User: The target is release factor glutamine methyltransferase.

Target sequence: MSAQETSDRALFELGKRLLDSGYHFITPTPLTHERFLQRFATPLAKDLRDVFGWSMPFPSELFSADELASLEQAGLVARDGAVWRSQVRWSTLNERLFAHSAFPTTASDAVFFGPDTYRFAQAIEAQLQQRFSPIRRAVDIGCGSGAGAVLIAKARPDAQVLAVDINPQALRMSAVNAELAGANNVSVYHSDLLASVEGQFDLIIANPPYMNDEQQRAYRHGGGALGEGLSVRIVREALPRLEVGGTLLVYTGVAIVAGQDPFREAVAPLLKGERFGWTYRELDPDVFSEELLKPEYERAERIAVVALTVTREQ

Starting binder: MTEAEEAELNRRYRELLDELVQRAEDSGSEEIDRLAERLYILHAAWDYDRGDPRARRALQDFIRRYR

The predicted pose of the binder on its target:
Amino acid sequence: MSAQETSDRALFELGKRLLDSGYHFITPTPLTHERFLQRFATPLAKDLRDVFGWSMPFPSELFSADELASLEQAGLVARDGAVWRSQVRWSTLNERLFAHSAFPTTASDAVFFGPDTYRFAQAIEAQLQQRFSPIRRAVDIGCGSGAGAVLIAKARPDAQVLAVDINPQALRMSAVNAELAGANNVSVYHSDLLASVEGQFDLIIANPPYMNDEQQRAYRHGGGALGEGLSVRIVREALPRLEVGGTLLVYTGVAIVAGQDPFREAVAPLLKGERFGWTYRELDPDVFSEELLKPEYERAERIAVVALTVTREQ
Amino acid sequence: MTEAEEAELNRRYRELLDELVQRAEDSGSEEIDRLAERLYILHAAWDYDRGDPRARRALQDFIRRYR
């Protein structure tokens, strides 16, 4: 068994242990997480929620010597000076657990999971509840933890659900999280958007990273001044991959400039005519206000969360 | 305890902790690793309840002993 397979097995077994123990943790925004930890001059974990939810440093005695050694050998915990830290977090969504990156998410291959993941899940569930036709194939573009793919797979067990990402850590975590959920109809693939997967889809979902350089380290930089490039690329590349009656759902952050929405303006020309029906909604008018301090957002008045839904009519 | 006294205790703690961590890394000594961990735990206990004179004395005594 390769070192990667051993580490993946250990990650899965840790998830099973946490589920069996009744572990529950809702992941807040990075700013809330930072402010919570700032309450401690010397943070020290007392339980598994502190370790795997809050990424708090922990003393070696929290685990047996054998457990600690096993977790370290699998790369799931590491010494940090005088104390230990988990290399992963575990978060609850719909009574399922999803592994993702430890706080802070500064590594270039960090896998994000937070309030946007919960809102994205709600948007997916709404689409699934409104759709009565079968889903033969679905894809989660930029799958991250695989939460989107797992939701589709559990709701539609007869569907083939692809989870694609360029980030190997996202593919690893998606695979483990899908197995933990019993979602055997999820398959993971390394792909730049849809470039490495073939065929058409009845449902395409995407929650691309928000448009600032620090949060896009593991994903391709969008290229636009306010991050519009990646989200627009997803729409452009996904539209020809929809079956007739197929739906594209894009959930993303958009910097509003002088009252204008550059993502909406960029995608509207792609959706002209009778080929596509579409809706566009601001789900949350104001997120990540702290990002406005960065130079790339100096002309933005706010960052909104939007959901673009496109259905191929013909 | 005054703010100046707390600041000085924190400074002595940081200085010793950094030294023990460095010595443990340099030597690979598990014994020094355990000392660094104990110091961290003692500081966390004092930080939790700064009015507790027993937590403070335990931290101060450790720093004096292993300095």

Advisor: All structures and binding effects here are computed predictions, not experimental findings.

User: The first variant puts methionine in place of the binder's Tyr40, glutamine for Ile41, arginine for Ala44 and phenylalanine for Arg50. Tyr40 lies against the target's Thr42, Pro43, Leu44, Ala82 and Val83, hydrogen-bonding to Pro43's backbone. Ile41 touches target Pro59, Ala44 meets Thr42 and Leu44, and Arg50 grazes Ala41. Does this improve complementarity?

Advisor: No, predicted binding worsens sharply, and no reliable pose emerges. Losing the ring or crowding alanine's spot could be responsible, but the mutations cannot be separated.

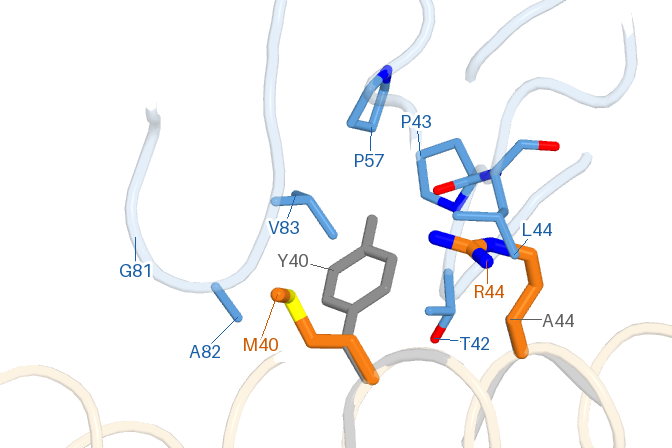
Met40 and Arg44 overlaid on the earlier pose near target Thr42, Pro43 and Leu44, with old side chains gray, new ones orange and target residues blue. Dashes in these pictures mark polar contacts in a single prediction; the description keeps to bonds found in a majority of the models.

User: Judge tyrosine in place of Glu37, which touches the target's Pro59 and Ser60 and hydrogen-bonds to that serine's side chain and backbone. Does binding drop?

Advisor: Yes, predicted binding drops steeply, with no dependable placement. A bulky ring probably cannot reproduce the carboxylate's hydrogen bonds.

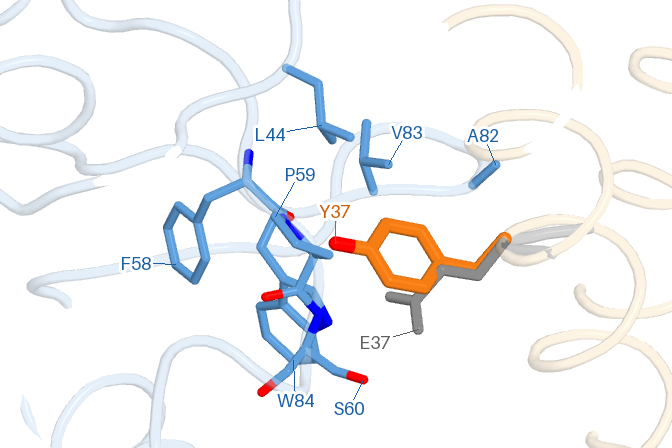
Tyr37 overlaid on the earlier pose near target Pro59 and Ser60.

User: Leu17, on the binder's first helix, only brushes target Ala82. In which direction does tyrosine in its place push binding?

Advisor: Upward, in the prediction, making this the incumbent. Tyr17 packs against Ala82 and hydrogen-bonds to its backbone. That added reach apparently outweighs the packing lost by binder Val21, Asp33 and Ala36.

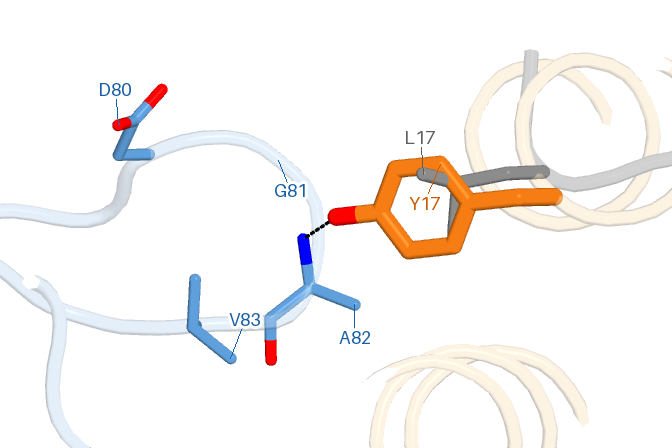
Tyrosine replacing Leu17 near target Gly81 and Ala82.

User: Next come histidine in place of Tyr13, phenylalanine for Tyr17, methionine for Asp33 and alanine for Glu37. Tyr13 grazes target Thr42, Asp33 forms a salt bridge with Arg79, and the others hydrogen-bond to Ala82 and Ser60. Does this improve or worsen binding?

Advisor: The model says it worsens it greatly. Phe17 and Ala37 touch target Ala82, Met33 meets Gly81 and Ala82, His13 still grazes Thr42, and binder Glu30 takes over the salt bridge. The missing hydrogen bonds are plausible causes, though neither loss is isolated.

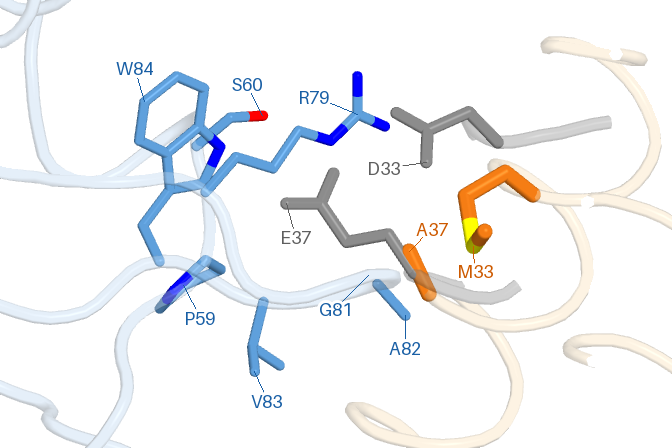
Ala37 and Met33 near target Ser60, Arg79 and Ala82.

User: Does leucine in place of Tyr40, which spans the target's Thr42, Pro43, Leu44 and Val83, improve complementarity?

Advisor: No, modelled binding is far worse, and the pose becomes uncertain. Leucine stays hydrophobic but lacks the flat ring and the hydroxyl, so hydrophobicity alone seems insufficient.

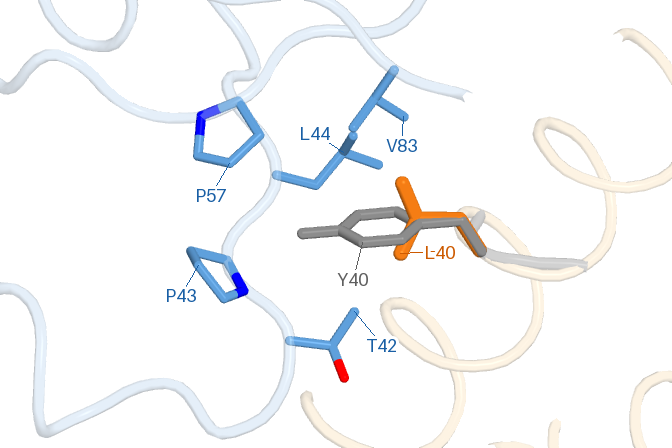
Leu40 overlaid on the earlier pose near target Pro43 and Val83.

User: Judge leucine in place of Val21, which rests against target Gly81. Does binding drop?

Advisor: No, it is predicted to hold about steady, so the incumbent stays. Leu21 reaches both Gly81 and Ala82, suggesting room for a larger nonpolar group but little reward.

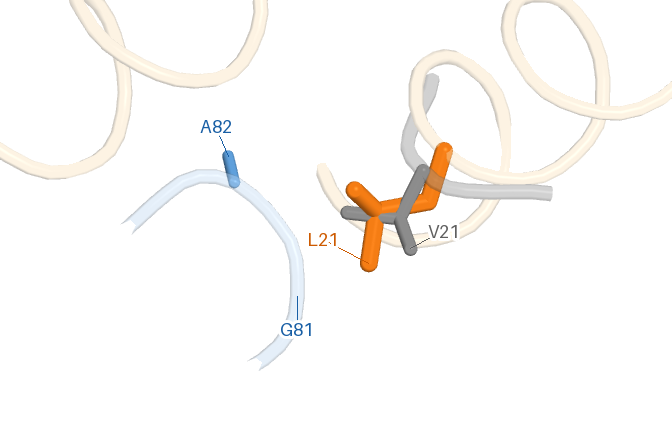
Leucine replacing Val21 beside target Gly81 and Ala82.

User: Take histidine in place of Glu37, glutamine for Asp47, phenylalanine for Tyr48 and tryptophan for Arg50. Glu37 holds target Ser60, Asp47 hydrogen-bonds to the backbone of Ala41 and Thr42, Tyr48 has no lasting contact, and Arg50 skims Ala41. In which direction does binding go?

Advisor: Far downward, by prediction, without a trustworthy pose. Removing two hydrogen-bonding carboxylates may explain it, but no single mutation can be blamed.

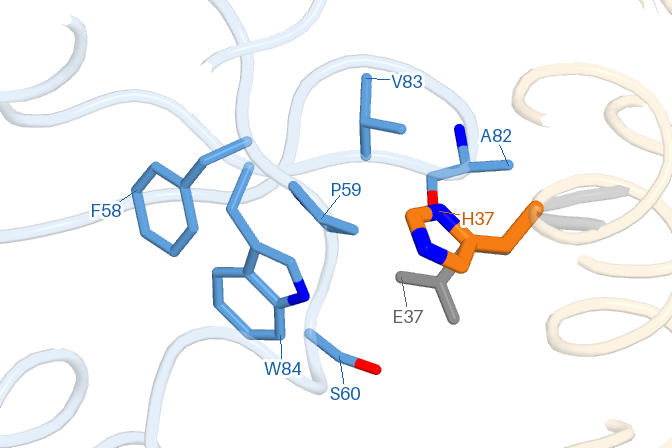
His37 overlaid on the earlier pose near target Pro59 and Ser60.

User: Can you tell me whether arginine in place of Tyr48, which makes no stable target contact, improves or worsens binding?

Advisor: It improves predicted binding and joins Tyr17 in the incumbent. Arg48 lies against the target's Phe40 and Lys46 and hydrogen-bonds to Leu44's backbone. The long side chain's new contacts seem to outweigh the nearby positive charge of Lys46.

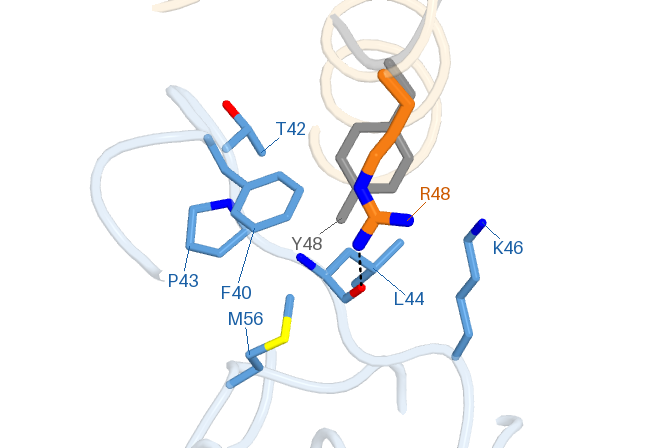
Arginine replacing Tyr48 near target Phe40, Leu44 and Lys46.

User: Does isoleucine in place of Tyr40, with its broad packing and hydrogen bond to target Pro43, improve complementarity?

Advisor: No, computed binding worsens considerably. Ile40 keeps only the target's Thr42 and Val83, probably being too short to cover the patch. Binder Asp47 picks up target Phe40, without making up the loss.

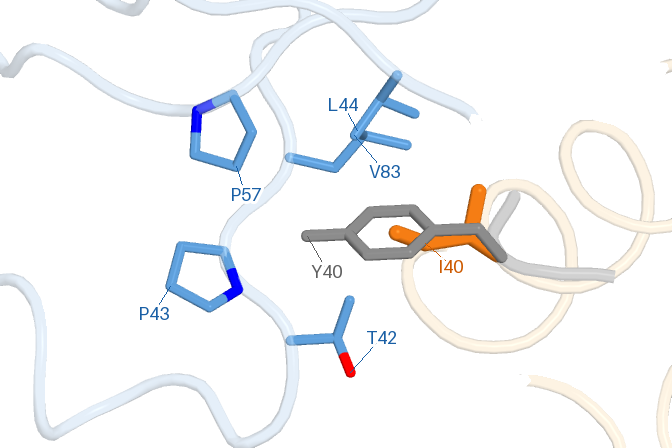
Isoleucine replacing Tyr40 near target Thr42, Pro43 and Val83.

User: Judge arginine in place of Asp33, the salt-bridge partner of target Arg79. Does binding drop?

Advisor: No, the prediction is roughly level, and the incumbent keeps Asp33. Arg33 packs against Arg79 despite their matching charges. Either the bridge contributes little or the packing compensates.

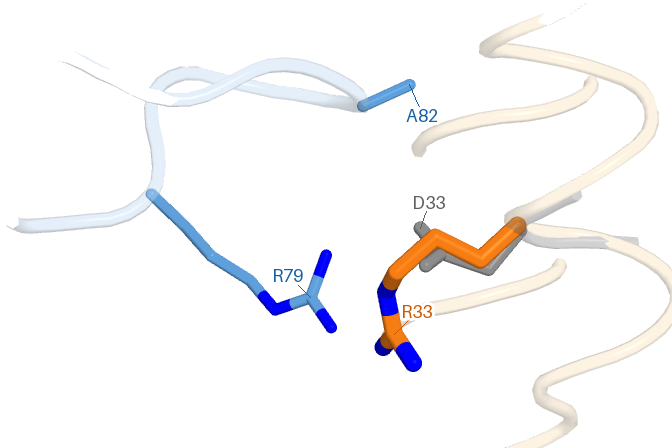
Arginine replacing Asp33 near target Arg79 and Ala82.

User: Consider glutamine in place of Ala36, phenylalanine for Tyr40, asparagine for Ala44 and serine for Asp47. Ala36 brushes target Ala82, while the others line the target's Ala41 to Leu44 loop. In which direction does this push binding?

Advisor: Steeply downward in the model, which finds no convincing pose. Two alanines grow and two hydrogen-bonding groups are lost or shortened, so this does not show what tyrosine's hydroxyl alone is worth.

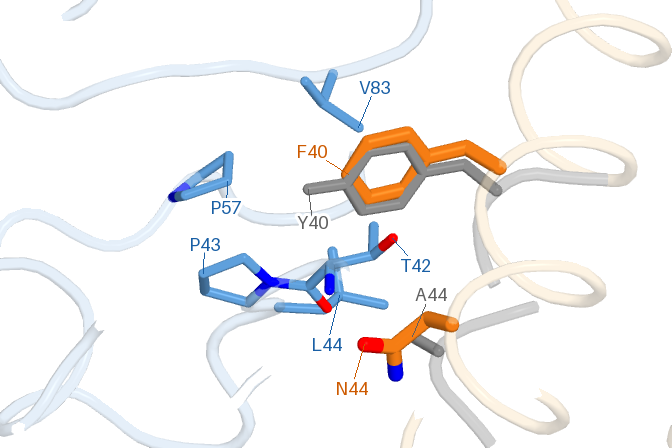
Phe40 and Asn44 near target Thr42, Pro43 and Leu44.

User: Arg57, on the binder's third helix, has no regular target contact. Does glutamine in its place improve or worsen binding?

Advisor: Neither; it looks neutral in the prediction and is not kept. Gln57 also stays clear of the target, which likely explains the indifference.

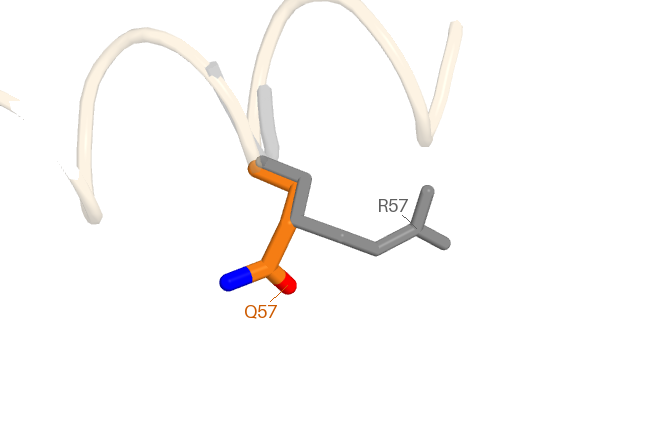
Glutamine replacing Arg57, with no target residue close enough to draw.

User: Now take methionine in place of Tyr13, arginine for Asp33, leucine for Ala45 and glutamate for Arg54. Tyr13 skims target Thr42, Asp33 pairs with Arg79, and the other two lack steady contacts. Does this improve complementarity?

Advisor: Yes, predicted binding improves, and all four enter the incumbent. Arg33 now packs against the target's Arg79 and Ala82 and hydrogen-bonds to Gly81's backbone. Met13 only grazes Thr42, while Leu45 and Glu54 make no lasting contact. Since Arg33 alone was neutral, the gain cannot be assigned to any one mutation.

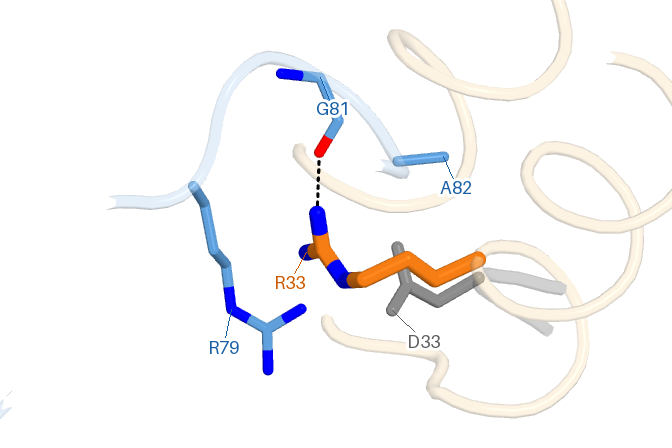
Arginine replacing Asp33 near target Arg79, Gly81 and Ala82.

User: Judge valine in place of Tyr40, still set against the target's Thr42, Pro43, Leu44 and Val83. Does binding drop?

Advisor: Yes, it is expected to drop, and the incumbent stands. Val40 touches just Leu44 and Val83, losing the hydrogen bond. Like leucine and isoleucine, it probably cannot match tyrosine's reach.

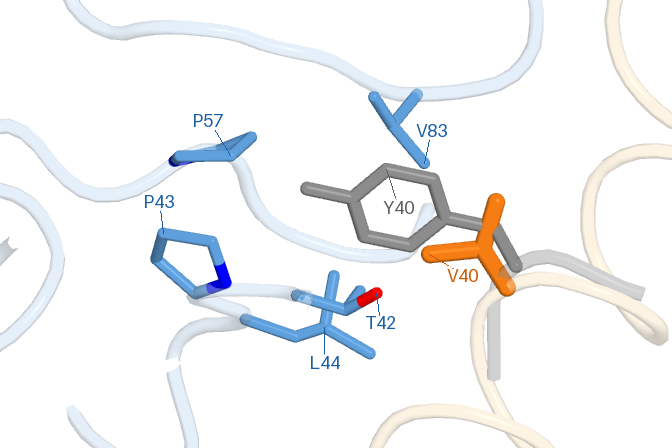
Valine replacing Tyr40 near target Pro43, Leu44 and Val83.

User: In which direction does glycine in place of Tyr17, which packs against and hydrogen-bonds to target Ala82, push binding?

Advisor: Strongly downward, as computed. Gly17 makes no steady contact, and binder Arg33 and Glu37 also lose Ala82, although Val21 gains it. Glycine removes an apparent anchor and may also loosen the helix.

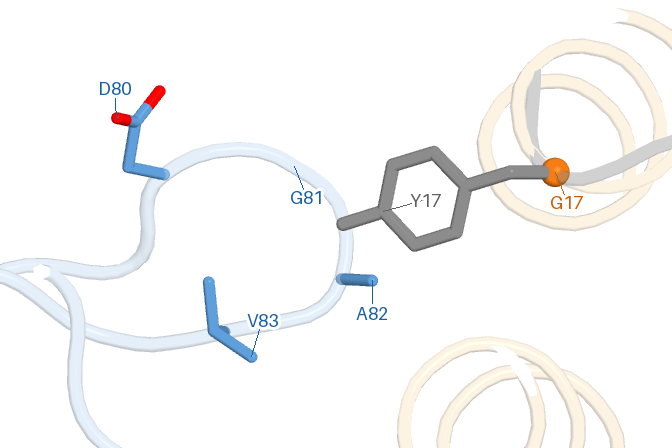
Glycine replacing Tyr17 near target Gly81 and Ala82.

User: Take aspartate in place of Glu30, leucine for Arg33, asparagine for Ala36 and serine for Glu37. Glu30 and Ala36 lightly touch the target's Arg79 and Ala82, while Arg33 and Glu37 hydrogen-bond to Gly81 and Ser60. Does this improve or worsen binding?

Advisor: It worsens predicted binding severely, leaving no credible pose. Leucine cannot make arginine's hydrogen bond, and serine may fall short of target Ser60, though the individual effects are unresolved.

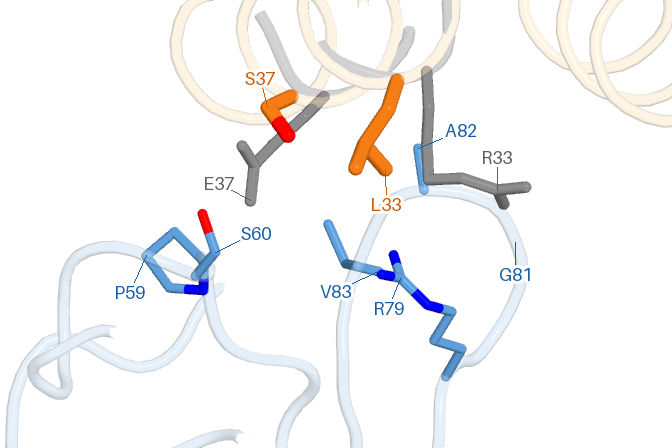
Leu33 and Ser37 overlaid on the earlier pose near target Ser60, Arg79 and Gly81.

User: Does glutamine in place of Val21, which touches target Gly81, improve complementarity?

Advisor: No, modelled binding is much worse. Gln21 keeps Gly81 and even adds a hydrogen bond to Ala82's backbone, so the contacts do not explain the result. Leucine's neutral outcome suggests a preference for nonpolar groups here.

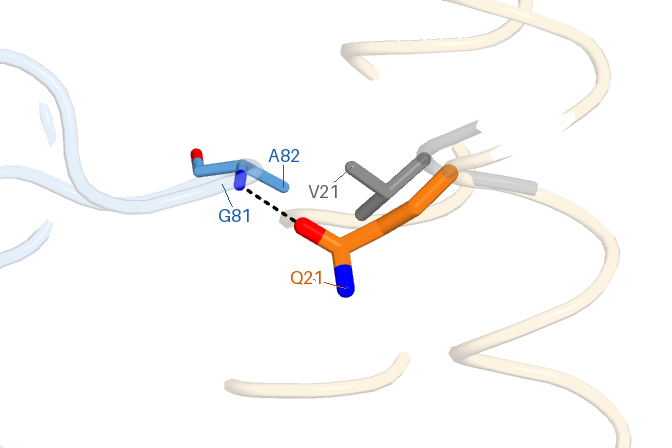
Glutamine replacing Val21 beside target Gly81 and Ala82.

User: Which design is best overall?

Advisor: The incumbent carrying Met13, Tyr17, Arg33, Leu45, Arg48 and Glu54. It is predicted to bind far better than the starting design, with a confidently modelled interface.

Final binder: MTEAEEAELNRRMRELYDELVQRAEDSGSEEIRRLAERLYILHALWDRDRGDPEARRALQDFIRRYR

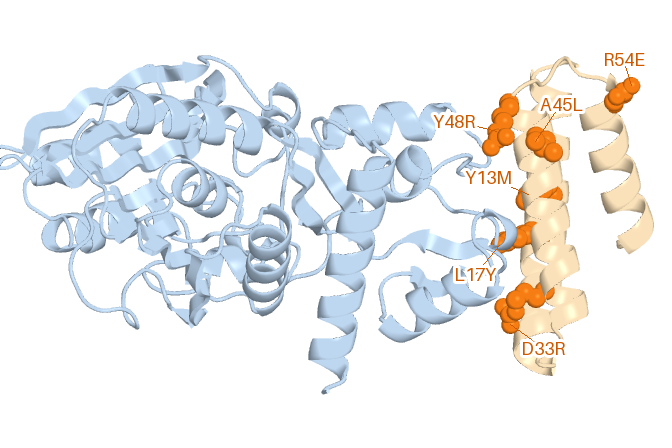
The final complex, with the target pale blue, the binder pale orange and side chains that differ from the start as orange spheres.

User: What does this target want from a binder?

Advisor: The predictions favor side chains that both pack against its loops and hydrogen-bond to their backbone. On the binder's second helix, that means tyrosine at 40 for target Pro43 and its neighbors, and arginine at 48 for Leu44 and Lys46. On the first helix, it means tyrosine at 17 for target Ala82. Glutamate at 37, bonded to target Ser60, is also favored, since every variant replacing it fared far worse.

Binder Ile41, His43, Ala44 and Asp47 complete the modelled interface, though none was changed alone. Position 21 suits valine or leucine, and position 33 accepts aspartate or arginine.

The predictions argue against aliphatic residues at 40, tyrosine at 37, glycine at 17 and glutamine at 21. Nearby like charges can be tolerated, and an extra hydrogen bond does not guarantee a gain.